Interviewer: The target is an acylphosphatase from Bacillaceae: METKRLLVFGNTQGVGFRKYTRKVAYLYNIAGWVQNKPDGSVEIVAQGSSEMMELFIEKVKKGPKKAIVSKVNVLSVNCNKNYKAFKILRK

The starting antibody Fv, numbered sequentially along each chain, is: VH: EVQLQQSGPELVKPGASVKVSCKASGYSFSNSKIYWVKQNHGESLEWIAYINVRFDTEFYNQKFQGKATVTLDKSSSTAFMHLNSLTSEDSAVYYCARIPGRKNFWGQGTLVTVSA VL: QAVVTQESALTTSPGETVTLTCRSSTGAIDAATTANWVQEKPDHLFSGLIGVAGRRTPGVPARFSGSLTGDKAVLTITGAQTEDEAIYFCALIYYNHAVFGGGTKLTVL

Designer: Every structure and change in binding here is predicted, not measured.

Interviewer: Would VL Y95→G, in CDR-L3, hurt how this binder sticks to the target?

Designer: Yes, it's predicted to hurt badly. The tyrosine rests against target K23 and Y26. Glycine removes that surface and may loosen the loop, and no reliable binding arrangement emerges.

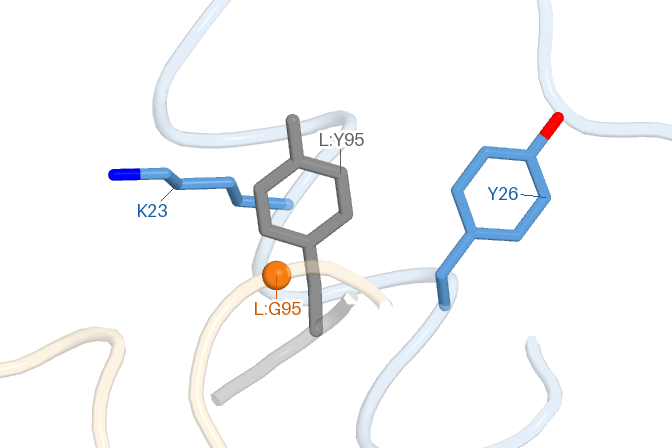
VL Y95→G beside target K23 and Y26, with the old side chain gray, the new orange and the target blue. Dashes in these pictures mark polar contacts in a single prediction; the description keeps to bonds found in a majority of the models.

Interviewer: Is it true that VL I93→R, in the same loop, would leave binding unaffected?

Designer: No, predicted binding drops. Either residue only grazes target L27. VL R55 gains a salt bridge to target E54, but VL A32 leaves target Y20, so the effect may be indirect.

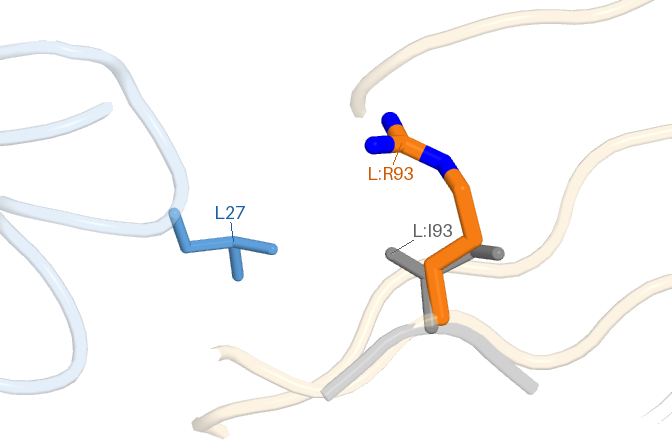
VL I93→R near target L27.

Interviewer: Does VH F55→L + VL T34→Y cost us anything?

Designer: Yes, a large predicted loss. In CDR-H2, F55 lies against target Y26, A31, K84 and A85; in CDR-L1, T34 meets target L27. The mutant has no dependable placement, and either mutation could be responsible.

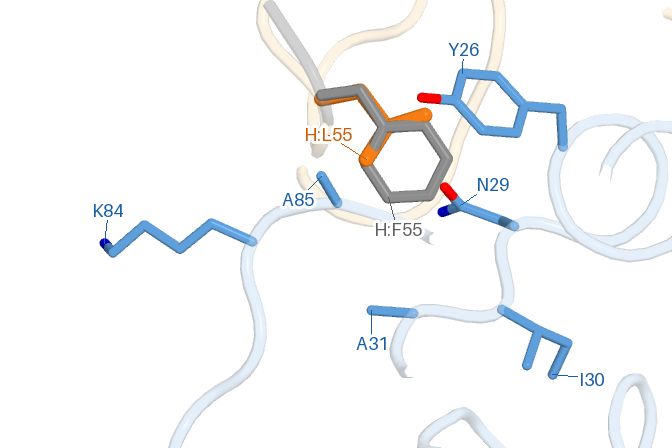
VH F55→L overlaid on the parent's pose, near target Y26, A31, K84 and A85.

Interviewer: Would VL A53→T, in CDR-L2, hurt?

Designer: No, it should help, actually, and it becomes the parent. Alanine skims target L55, while threonine holds no lasting contact. The benefit may come from neighbouring loops settling: VH P100 meets target L27, and VH R102 and VL T33 gain backbone hydrogen bonds to target E51 and K59, respectively.

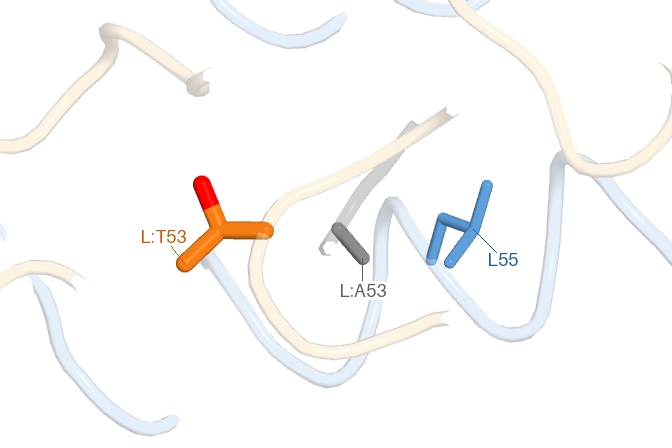
VL A53→T near target L55.

Interviewer: Is it true that VH G101→R, in CDR-H3, would leave binding unaffected?

Designer: No, predicted binding falls sharply. Glycine sits just off target E51 and M52, and with arginine no convincing complex forms. There is probably too little room, or the loop needs glycine's flexibility.

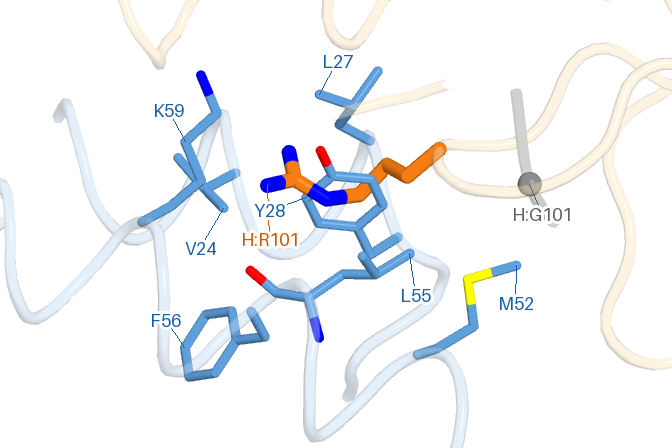
VH G101→R overlaid on the parent's pose, near target Y28, M52 and L55.

Interviewer: Does VL I93→T cost us anything?

Designer: Yes, predicted binding is much weaker. The faint touch on target L27 remains, but VH P100 loses L27 and VL A32 loses target K23. Isoleucine may support the surrounding loops in a way polar replacements cannot.

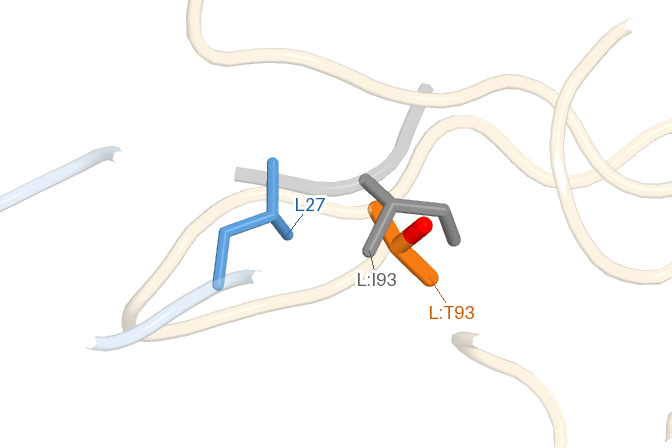
VL I93→T near target L27.

Interviewer: Would VL T34→D hurt?

Designer: No, it's predicted to help, and we carry it forward. Threonine leans on target L27; aspartate instead hydrogen-bonds to target Y28 and forms a salt bridge with K59. A short acid seems well matched to that hydroxyl and positive charge. VH K33 also gains contact with target N29.

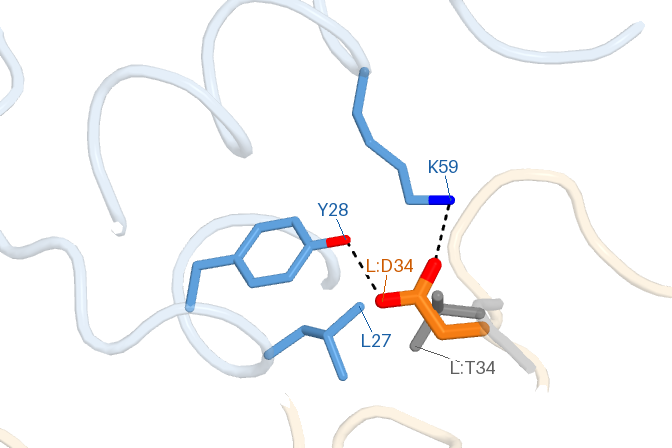
VL T34→D with target L27, Y28 and K59.

Interviewer: Is it true that VH P100→I + VL A31→H would leave binding unaffected?

Designer: No, predicted binding rises, so both join the parent. In CDR-H3, proline by now only brushes the target, whereas isoleucine nestles against target Y28, N29 and M52. In CDR-L1, histidine keeps alanine's contact with target K62 and backbone bond to K59, reaches Y20 and K65, and hydrogen-bonds to G63's backbone. Fuller coverage apparently outweighs losses elsewhere, including VL D30's salt bridge to target K23. Neither mutation can take sole credit.

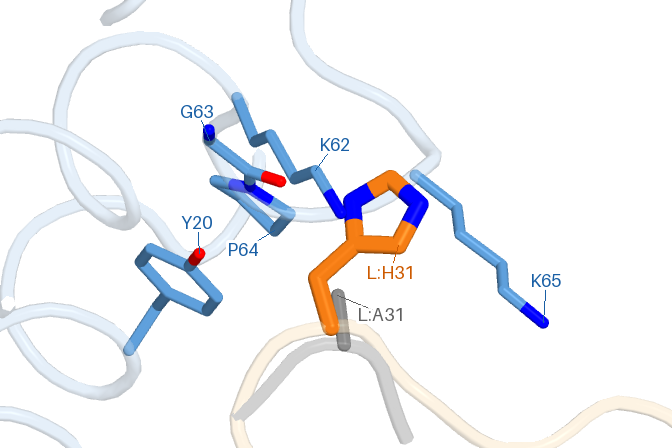
VL A31→H with target Y20, K62, G63 and K65.

Interviewer: Does VH R54→S, in CDR-H2, cost us anything?

Designer: No, predicted binding holds, though the parent stays. Arginine touches target M1 and hydrogen-bonds to the backbones of N29 and Q47; serine hardly reaches N29. VH F55 also loses target K84 and A85. The contacts don't explain why this costs so little.

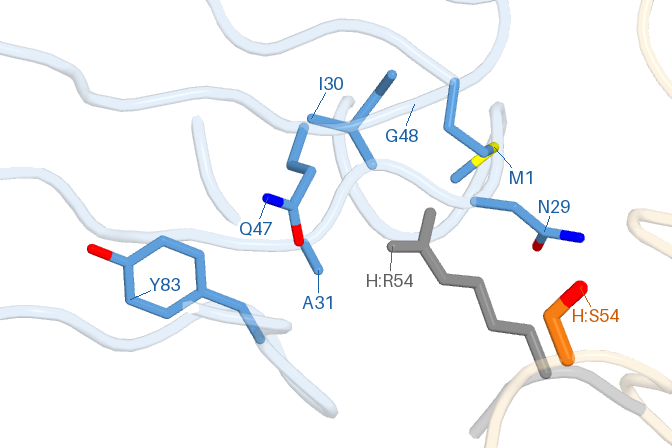
VH R54→S near target M1, N29 and Q47.

Interviewer: Would VH F55→I + VH I100→W hurt?

Designer: Yes, it's predicted to hurt. Tryptophan keeps position 100's partners, but isoleucine at 55 loses the whole target patch from Y26 to A85, and neighbouring hydrogen bonds go too. Losing the ring is the likelier cause, though the pair doesn't isolate it.

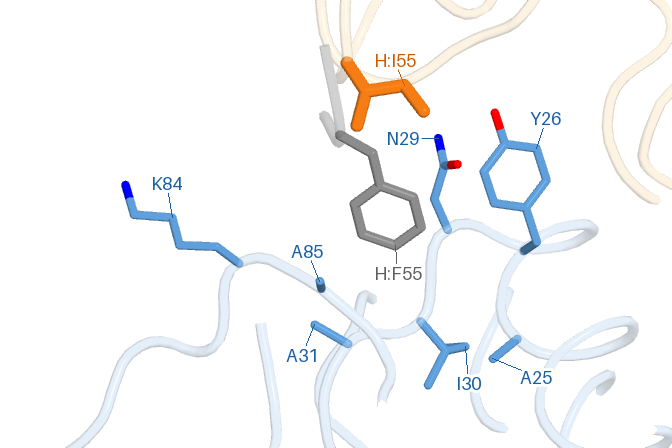
VH F55→I near target Y26, N29, A31, K84 and A85.

Interviewer: Is it true that VL I93→K + VL Y94→E would leave binding unaffected?

Designer: No, binding is expected to drop. Lysine sits more firmly against target L27, while glutamate stays as peripheral as tyrosine. Some backbone hydrogen bonds return, but VH I100 loses target Y28 and VH K33 its packing against N29. That fits a supporting role for I93, although E94 may contribute.

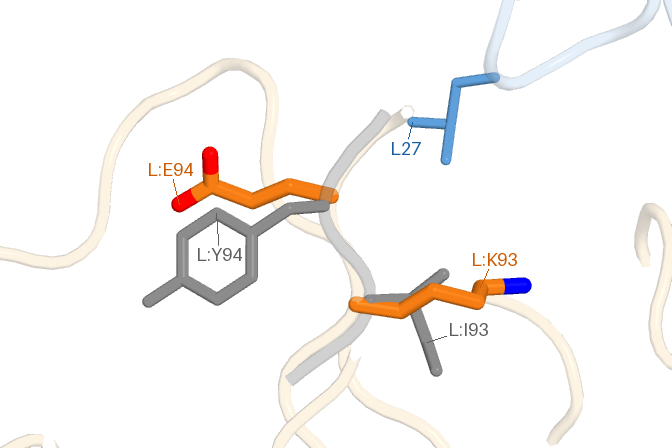
VL I93→K + VL Y94→E near target L27.

Interviewer: Does VL D30→E + VL Y95→D cost us anything?

Designer: No predicted cost, and no gain, so neither is kept. Position 30, in CDR-L1, stays marginal, shifting from target K65 toward K23. Aspartate at 95 gives up target Y26 but keeps K23. Negative charge near that lysine may offset the missing ring, though no salt bridge to it appears.

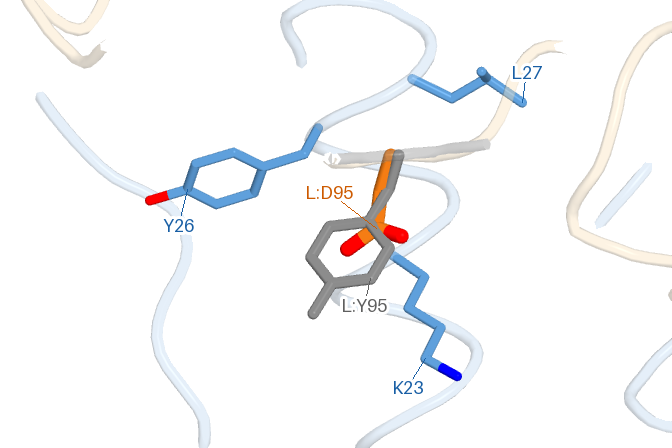
VL Y95→D near target K23, Y26 and L27.

Interviewer: Would VH F55→W hurt?

Designer: No, likely no real effect on binding, so phenylalanine stays. Tryptophan covers much the same patch, adds target I30 and hydrogen-bonds to K84's backbone, while VH N31 loses its backbone bond to target N29. Either aromatic seems to fit.

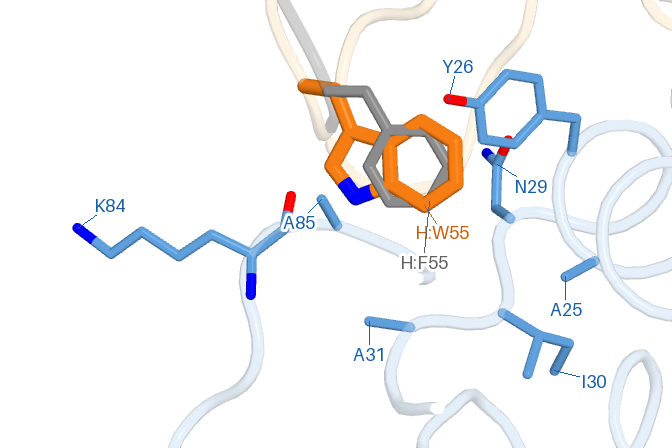
VH F55→W with target Y26, I30, A31, K84 and A85.

Interviewer: Is it true that VH K103→R + VL A28→M would leave binding unaffected?

Designer: Yes, essentially unaffected in the prediction, and the parent stands. Arginine preserves CDR-H3's positive charge and salt bridge to target E51. In CDR-L1, methionine makes fuller contact with target K65 than alanine, without evident benefit.

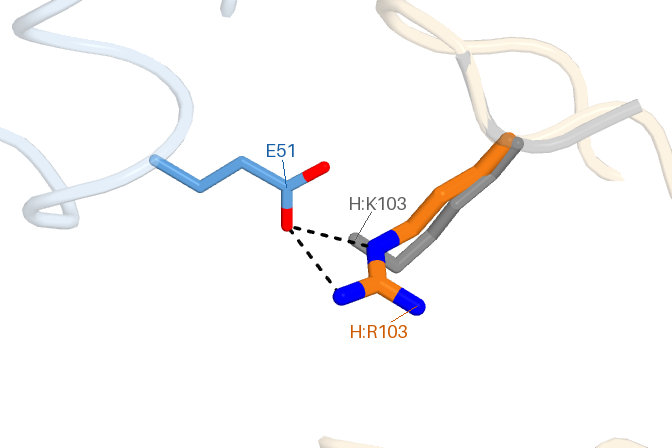
VH K103→R with target E51.

Interviewer: Does VH N31→Y, in CDR-H1, cost us anything?

Designer: No, computed binding is about level, so asparagine stays. The backbone bond to target N29 survives. The ring adds contact with target M1, perhaps offset by VH R102 losing its salt bridge to target E51.

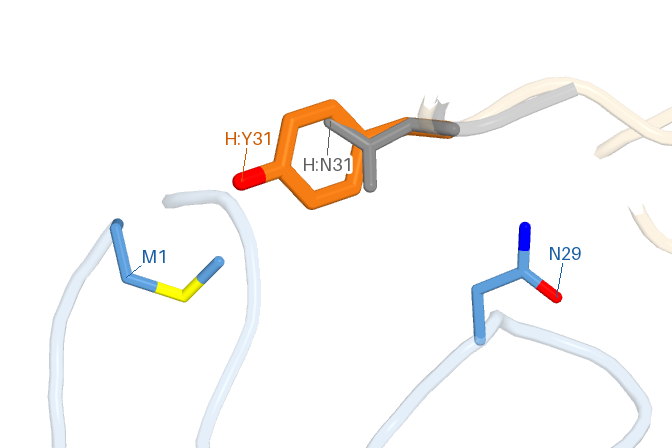
VH N31→Y with target M1 and N29.

Interviewer: Would VL Y95→R hurt?

Designer: Yes, a heavy loss is predicted. Arginine keeps target K23 but loses Y26, while VH F55 loses target A85 and VH R102 its E51 bridge. Since aspartate was tolerated in a paired mutant, positive charge beside K23 is a plausible culprit.

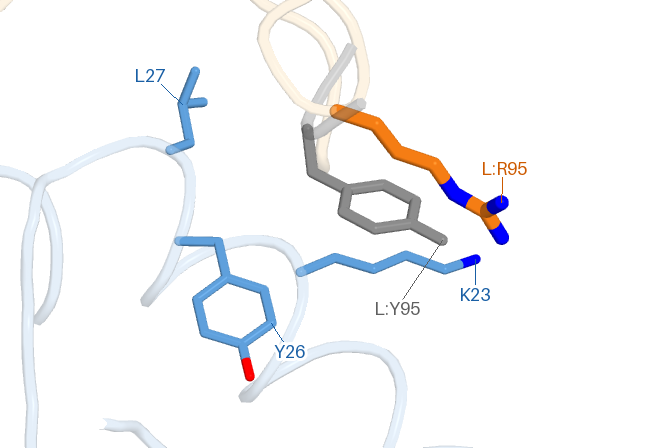
VL Y95→R near target K23, Y26 and L27.

Interviewer: Is it true that VL T33→Y, in CDR-L1, would leave binding unaffected?

Designer: No, predicted binding weakens. A light touch on target K59 becomes a backbone hydrogen bond, and VL Y94 gains a bond to target K23, but VL H31 loses target K65. The bulky ring may disturb the loop; the contacts alone don't settle it.

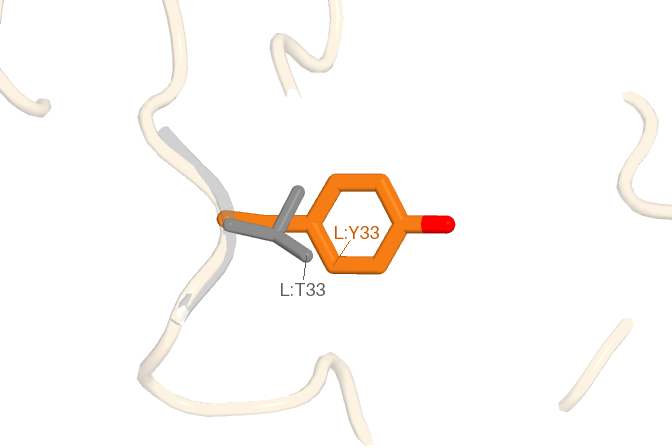
VL T33→Y, with no target residue close enough to be drawn.

Interviewer: Which design comes out best?

Designer: The one carrying VH P100→I + VL A31→H + VL T34→D + VL A53→T, predicted to bind far better than the start: VH: EVQLQQSGPELVKPGASVKVSCKASGYSFSNSKIYWVKQNHGESLEWIAYINVRFDTEFYNQKFQGKATVTLDKSSSTAFMHLNSLTSEDSAVYYCARIIGRKNFWGQGTLVTVSA VL: QAVVTQESALTTSPGETVTLTCRSSTGAIDHATDANWVQEKPDHLFSGLIGVTGRRTPGVPARFSGSLTGDKAVLTITGAQTEDEAIYFCALIYYNHAVFGGGTKLTVL

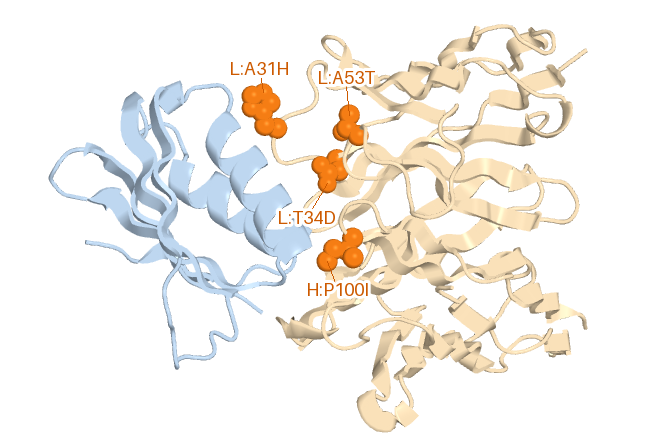
The final complex, target pale blue and binder pale orange, with side chains that differ from the start as orange spheres.

Interviewer: What does this target want from a binder?

Designer: The predictions favor an aromatic at VH 55 against target Y26, A31 and A85, and a short acid at VL 34 between target Y28 and K59. As a pair, they favor hydrophobic VH I100 against target Y28 and M52 with VL H31 along target K62 to K65. Basic VH R102 and K103 meet target E51, and VL R55 meets target E54 and E58. VL Y95 suits target K23 and Y26, while VH 31 and 54 look more forgiving.

Away from close contact, they favor threonine at VL 53, isoleucine at VL 93 and glycine at VH 101. Avoid arginine at VH 101, glycine or arginine at VL 95, polar replacements at VL 93, tyrosine at VL 33 and, more tentatively, losing the ring at VH 55.